Point mutations in a modelled minibinder against the UPF0262 protein ENJ57_02930

Target, UPF0262 protein ENJ57_02930 from Hyphomicrobiales bacterium (possibly one domain of it): MTQNEYLADVILDEKSLSPASRDIMHERQMAIYDLLEENSFHVIGASGGPYILHLSAVENRLAFQISDEKGSFRHVILLSMTSFRKVIKEYFALLEVYFEAIRNASPSRIEAIDMGRRGIHDEGSEILKTRLEGKVEVDKATARRLFTLICALHWKP
Starting binder, an 83-residue minibinder: SKELHKKVSKVVLEIIAELEKQGAKTDDAKHRIQVRLVKKRMPGASKKLARKIRRIFMDAIHFGGDDPEEQFEIFLRNVGLLD

Structure prediction before any mutation:
Amino acid sequence: MTQNEYLADVILDEKSLSPASRDIMHERQMAIYDLLEENSFHVIGASGGPYILHLSAVENRLAFQISDEKGSFRHVILLSMTSFRKVIKEYFALLEVYFEAIRNASPSRIEAIDMGRRGIHDEGSEILKTRLEGKVEVDKATARRLFTLICALHWKP
Amino acid sequence: SKELHKKVSKVVLEIIAELEKQGAKTDDAKHRIQVRLVKKRMPGASKKLARKIRRIFMDAIHFGGDDPEEQFEIFLRNVGLLD
């Protein structure tokens, strides 16, 4: 891992993204903090990072607009959400159960939900790495956190 | 494991006290204080544990209504980090 190949910031284009409840806005915020805390993100063919990622929705696709901090390049990736549909649905089902369990102080359910979430994160991160292949390289931890953020962007009650 | 719980409890109480002292009122301000104090007070804790504590703390602020400190202690008990 080179020292400059990481996301320095993630900016959401709120106007293009699905409206979110207070609970989902919390999940978006947590996903961004987890992602930015420590990550590996390399744009293939770019002069180097650190990078700024702007996320916006364009019809049924998610747009990754990637630049360096100085604005010396701009790279756009459009990611179709079709292959994520199943894992996103599973993620939202567990998220709803998590919110209920944490409000009702149900320790055994919280532990079980955490185990299920790890499995969904593993599946979703592999789909994401495959879709980014040849364009962006990310390590496993970064893929998991980026997948969690993507799920939080597509929440529908 | 008792010594880890004691260390976690001490850091948690310091975070709560610092939040009250600085009068942090927004979720962003509370998050910045929590992140700073966890990094400062628990540099030797595993990254996995530190992230778990951070998530629980931010959940407690989010769900805790008028008493996020009480909610944080409840959530810590719910996941086995406090007795």

The site considered here lay mostly on helices of the target. One part of it was rich in acidic residues (Glu27, Asp34, Glu37 and, in a loop, Glu38), interspersed with Met30 and Tyr33. Beside these lay Arg22, Asp23 and His26, and a further stretch ran from Tyr98 through Phe99, Ile102, Arg103 and Asn104 to Pro107 and Ile110. All structures and all gains, losses and neutral results described below are computational estimates, not measurements. Each design carried one new mutation and was compared with the running best, which at the outset was the starting binder. No reliable placement of that binder on the target was predicted.

The first design carried arginine 54 to leucine, in helix 3 of the binder. The mutation was predicted to impair binding, and the running best was kept. It replaced a long, positively charged side chain with a shorter, greasy one. Neither version had a dependable modelled placement, so the contacts could not explain the result.

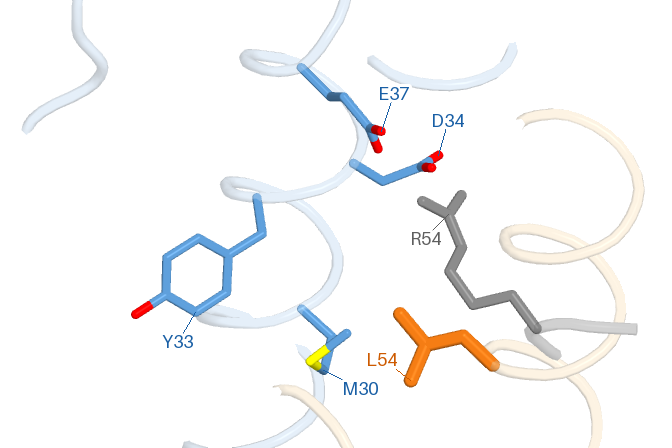
Close-up of arginine 54 to leucine, with the old side chain in gray, the new one in orange and target residues Met30, Tyr33, Asp34 and Glu37 in blue. The close-ups each come from a single predicted structure, whose polar contacts are dashed; some don't hold up in repeat predictions, and the text doesn't count them.

The next design carried arginine 55 to proline, one position further along helix 3. Predicted binding was reduced, and the mutation was dropped. Contacts were again uncertain on both sides of the change. Proline is poorly tolerated in the middle of a helix, which may have contributed.

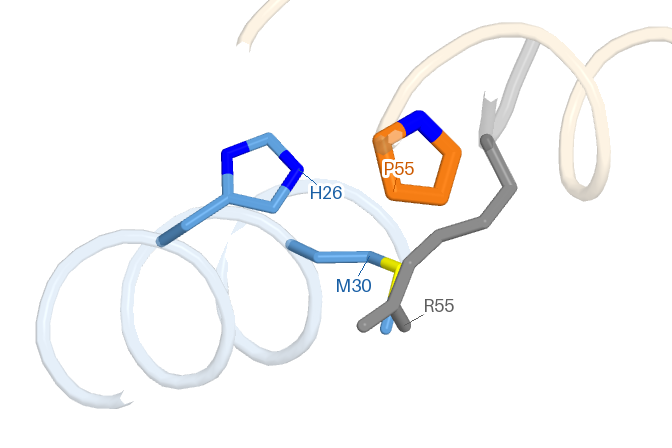
Close-up of arginine 55 to proline, with the old binder laid onto the new pose and target residues His26 and Met30 shown.

Aspartate 59 to asparagine, also in helix 3, was then modelled. It was predicted to improve binding and was carried forward. The aspartate had no reliably placed contact, whereas the asparagine formed a hydrogen bond with the target's His26. The swap removed a negative charge while keeping nearly the same size, so a neutral, polar side chain probably suited this spot better.

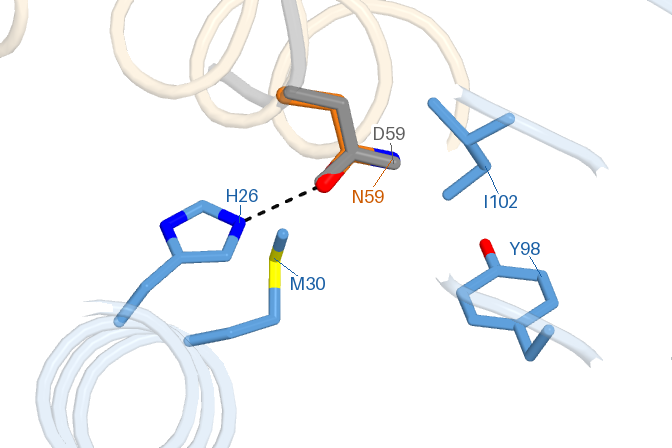
Close-up of aspartate 59 to asparagine, with target residues His26, Met30, Tyr98 and Ile102.

With Asn59 in place, histidine 62 in helix 3 was mutated to glutamine. This was predicted to be strongly deleterious and was rejected. The histidine had lain against the target's Arg22 and His26 and hydrogen-bonded to Arg22 and Asp23, with a further hydrogen bond from its own backbone to Arg22. No dependable contact remained for the glutamine. It is polar but lacks an aromatic ring, which may be part of what was missed.

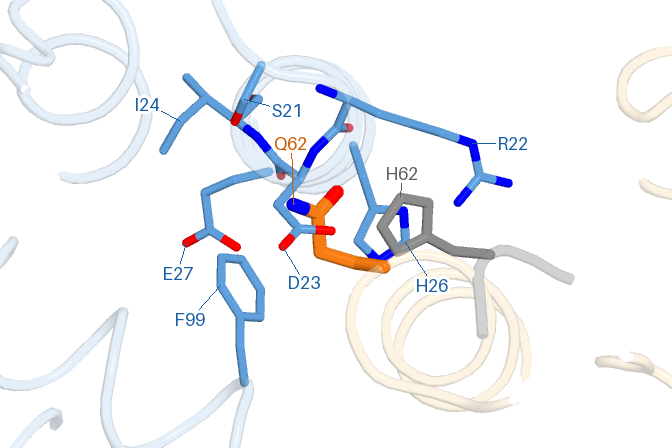
Close-up of histidine 62 to glutamine, with the variant laid onto the earlier design's pose and target residues including Arg22, Asp23 and His26.

Lysine 47 to isoleucine, early in helix 3, came next. It was predicted to destabilize the complex severely, and the running best stood. The lysine had formed a salt bridge with the target's Glu38; isoleucine, being uncharged, could not, and its own placement was unreliable. Loss of that charge pairing is a plausible reason.

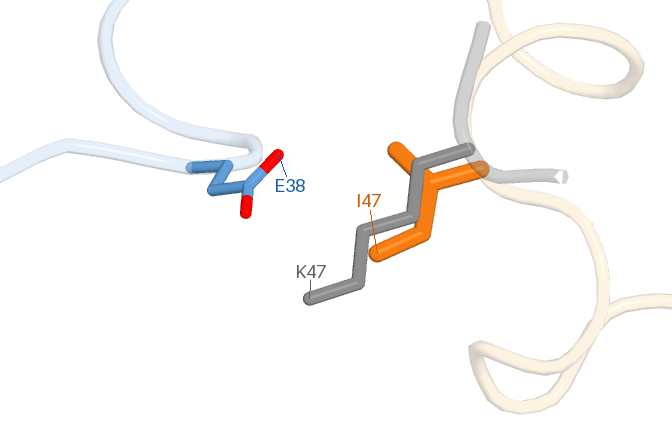
Close-up of lysine 47 to isoleucine, with target residue Glu38.

Position 62 was revisited with histidine to lysine. Binding was predicted to diminish greatly, and the histidine was retained. Its contacts with Arg22, Asp23 and His26 were no longer reliably modelled. A lysine might have been drawn to Asp23, but it would also have brought positive charge close to Arg22, a likely drawback.

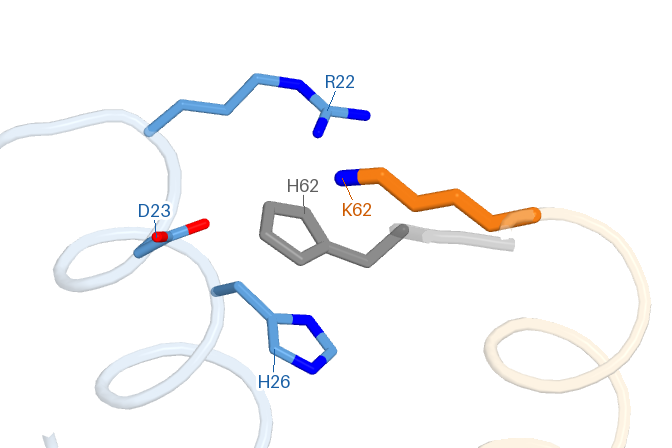
Close-up of histidine 62 to lysine, with the variant laid onto the earlier design's pose and target residues Arg22, Asp23 and His26.

Another design changed asparagine 59, the residue introduced earlier, to arginine. The mutation was predicted to be highly deleterious and was not kept. The hydrogen bond to His26 was lost, and no trustworthy contact took its place. Arginine is much larger than asparagine and charged, so it may simply not have fitted there.

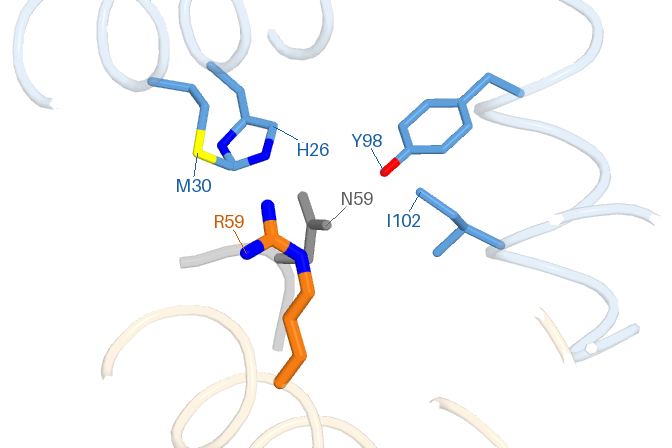
Close-up of asparagine 59 to arginine, with the variant laid onto the earlier design's pose and target residues His26, Met30, Tyr98 and Ile102.

Histidine 62 to aspartate followed. Predicted binding was again much reduced, and the mutation was discarded. A negative side chain might have been expected to pair with Arg22, yet no reliable contact was modelled. The nearby Asp23 would have repelled it, and the aromatic ring was gone; either may have mattered.

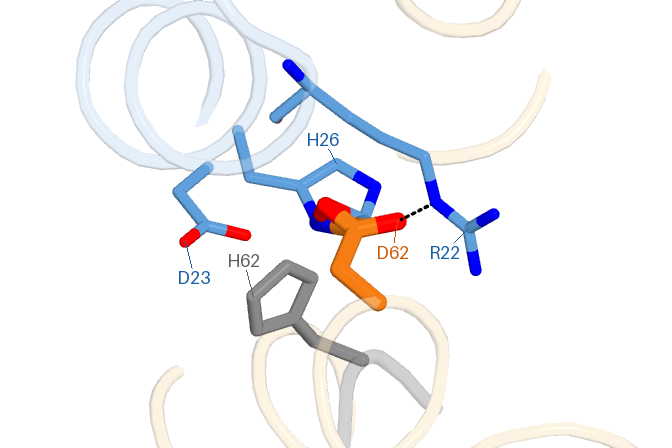
Close-up of histidine 62 to aspartate, with target residues Arg22, Asp23 and His26.

Methionine 58 to leucine, in helix 3, was a subtler exchange of one hydrophobic side chain for another. It was nevertheless predicted to impair binding badly, and methionine stayed. The methionine had rested against the target's Gln29, Met30 and Tyr33, contacts not dependably seen with leucine. Leucine is shorter and less flexible, so it may have filled this surface less well.

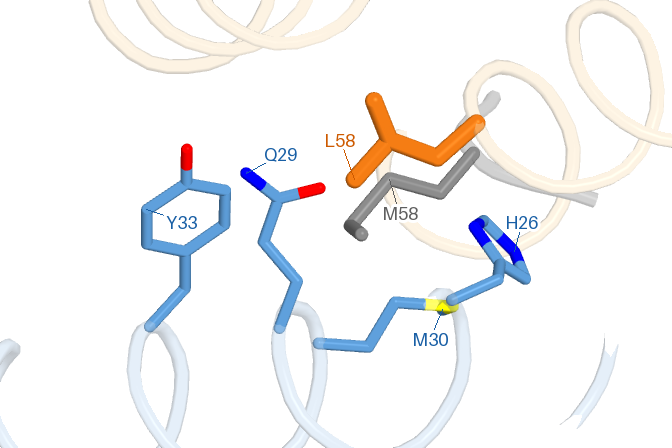
Close-up of methionine 58 to leucine, with target residues His26, Gln29, Met30 and Tyr33.

The next design carried alanine 50 to arginine, in helix 3. It was predicted to boost binding by a large margin and became the running best. The alanine had no steady contact with the target, and the arginine itself only brushed Glu37. Elsewhere, Arg51 now lay against Asp34, Arg55 formed a salt bridge with Glu27, and Asn59 touched Ile102, while Met58 lost its contacts with Gln29 and Tyr33. Added positive charge beside an acidic surface probably helped, though the slight direct contact does not account for the size of the gain.

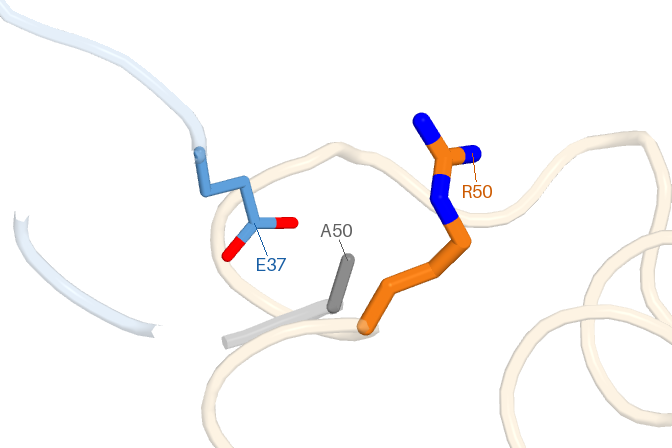
Close-up of alanine 50 to arginine, with target residue Glu37.

On this new background, aspartate 27 in helix 2 was mutated to tyrosine. The complex was predicted to be strongly destabilized, and the aspartate was kept. Locally the change looked favorable: the aspartate had only grazed Tyr33, whereas the tyrosine lay against Gln29, Met30 and Tyr33. However, the Arg55 salt bridge with Glu27, the contact of Met58 with Met30 and that of Asn59 with Ile102 disappeared. The bulky ring may have displaced helix 3 from better contacts.

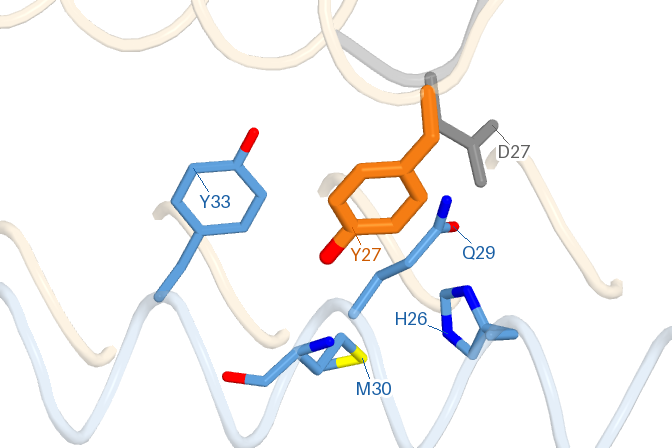
Close-up of aspartate 27 to tyrosine, with target residues His26, Gln29, Met30 and Tyr33.

Histidine 31 to asparagine, also in helix 2, was predicted to be neutral, and the running best was left unchanged. Both side chains rested against the target's Tyr33. The model did lose the Arg55 salt bridge with Glu27 and hydrogen bonds from Arg77 and Asn78 to the backbone of Arg103 and Ile102. Why those losses carried no predicted cost is not clear from the contacts.

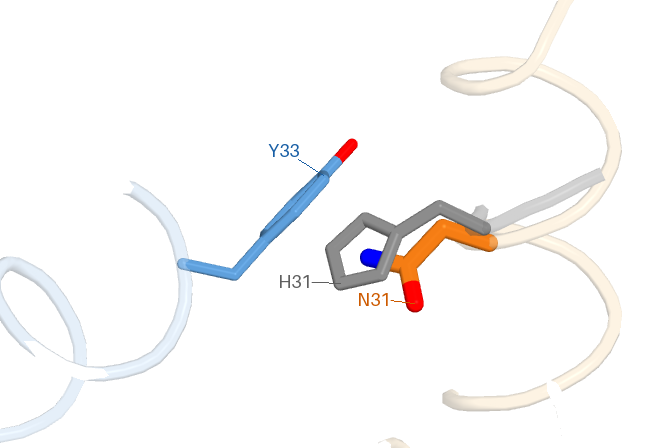
Close-up of histidine 31 to asparagine, with target residue Tyr33.

Arginine 77 to glutamate moved attention to helix 4. The mutation was predicted to diminish binding and was not adopted. The arginine had hydrogen-bonded to the backbone of the target's Arg103; the glutamate made only glancing contact with Arg103, Ala105 and Pro107. Loss of that hydrogen bond is the likeliest explanation.

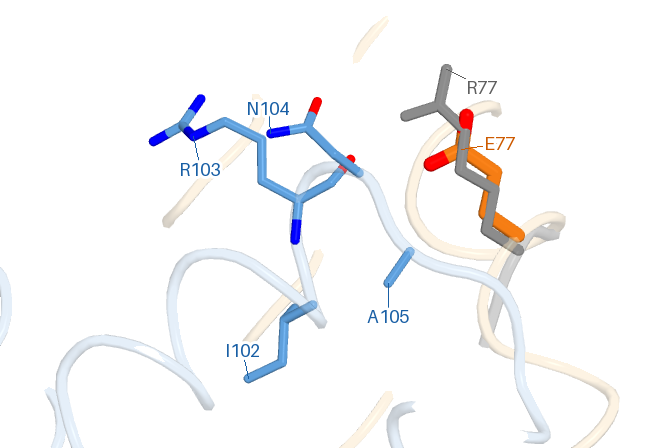
Close-up of arginine 77 to glutamate, with target residues Ile102, Arg103, Asn104 and Ala105.

Histidine 62 was then mutated to tryptophan, which preserved an aromatic ring. Even so, a large loss of binding was predicted, and histidine remained. The tryptophan still lay against Arg22 and His26 and still hydrogen-bonded to Asp23, but the backbone hydrogen bond to Arg22 was gone. Tryptophan is considerably larger, and accommodating it may have cost that bond.

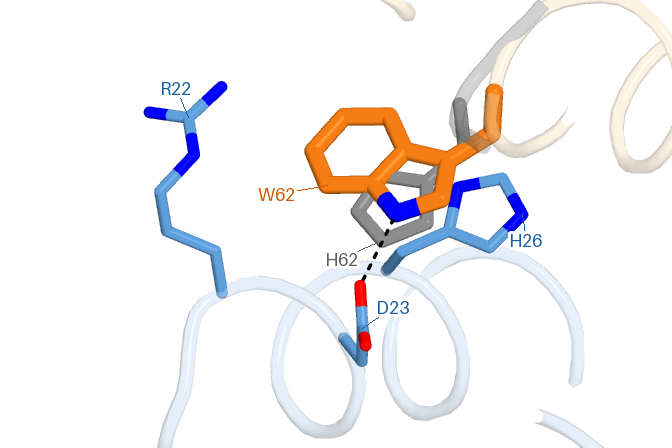
Close-up of histidine 62 to tryptophan, with target residues Arg22, Asp23 and His26.

Lysine 47 was mutated again, this time to proline. Predicted binding was improved, and the mutation was carried forward alongside Asn59 and Arg50. By now the lysine merely skimmed Glu37 and Glu38, while the proline lay against Glu38. Arg50 gained a salt bridge with Glu37, and Arg51 exchanged its own salt bridge with Glu37 for a hydrogen bond to the backbone of Asp34. Proline is often tolerated near the start of a helix, and its rigidity may have favored this arrangement.

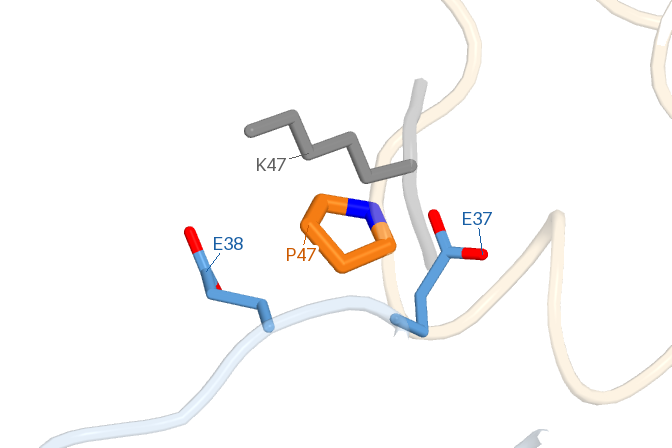
Close-up of lysine 47 to proline, with target residues Glu37 and Glu38.

Arginine 54, now reliably placed, was mutated to phenylalanine. This was predicted to be severely deleterious, and arginine was retained. The arginine had lain against Tyr33 and formed a salt bridge with Glu37. The phenylalanine reached both Met30 and Tyr33 but could not pair with the glutamate. Contacts of Arg55 with Glu27, Arg77 with the Arg103 backbone and Leu81 with Ile110 were also lost. Aromatic contact apparently did not compensate for the missing charge.

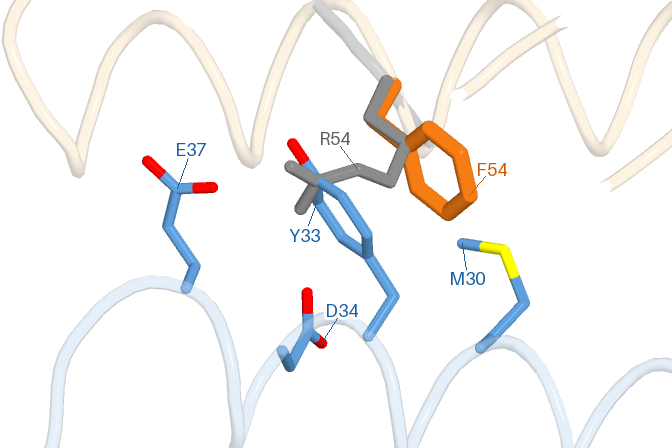
Close-up of arginine 54 to phenylalanine, with target residues Met30, Tyr33, Asp34 and Glu37.

Histidine 31 to asparagine was modelled once more, now with Pro47 present. This time it was predicted to impair binding, and histidine was kept. The binder shifted on the target, and the asparagine only grazed Gln29 and Tyr33. Asp27 gained a salt bridge with Arg22, but the same bonds from Arg55, Arg77 and Asn78 were lost as before. The weaker contact with Tyr33 may be what distinguished this result from the earlier neutral one.

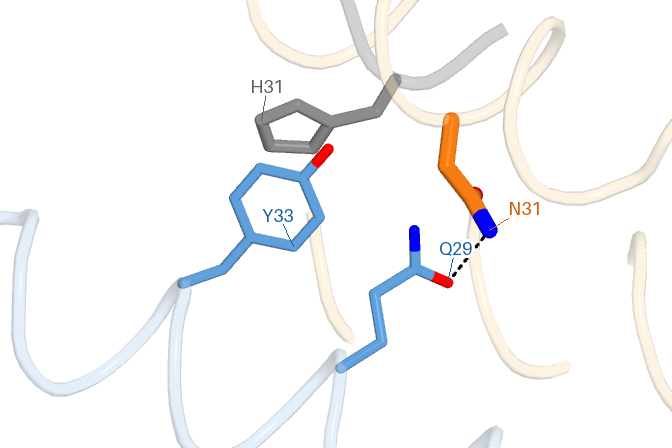
Close-up of histidine 31 to asparagine on the later background, with target residues Gln29 and Tyr33.

The overall best design therefore combined lysine 47 to proline, alanine 50 to arginine and aspartate 59 to asparagine. It was predicted to bind far better than the starting binder, with a confidently modelled interface.

Final binder: SKELHKKVSKVVLEIIAELEKQGAKTDDAKHRIQVRLVKKRMPGASPKLRRKIRRIFMNAIHFGGDDPEEQFEIFLRNVGLLD

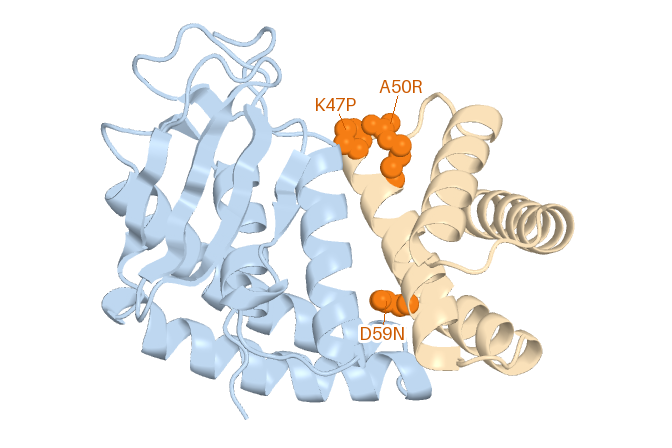
The whole final complex, with the target in pale blue, the binder in pale orange and the side chains that differ from the start as orange spheres.

Taken together, the predictions favor a binder whose helix 3 presents positive charge to the target's acidic surface. In the final model, Arg50 and Arg54 paired with Glu37, Arg55 with Glu27 and Asp34, and Arg51 with the backbone of Asp34 and Glu38. Both uncharged replacements at position 54 were unfavorable. Charge was not needed everywhere: at position 47 proline was favored but isoleucine was not, although the two were modelled on different backgrounds. Position 59 favored a small, neutral, polar side chain near His26 and Ile102, over either aspartate or arginine. Position 62 favored histidine, beside Arg22, Asp23 and His26, over every substitute modelled. Position 58 favored methionine against Met30. In helix 4, Arg77 was preferred to glutamate for its bond to the Arg103 backbone, while Asn78 bonded to the backbone of Ile102. Phe63 and Leu81 supplied hydrophobic contact around Phe99, Ile102, Pro107 and Ile110, though neither was varied. In helix 2, histidine 31 was at least as good as asparagine against Tyr33, and a bulky tyrosine at position 27 was best avoided. More broadly, the predictions advise against trading charged contacts for greasy ones on the acidic surface, and against judging a mutation by its local contacts alone.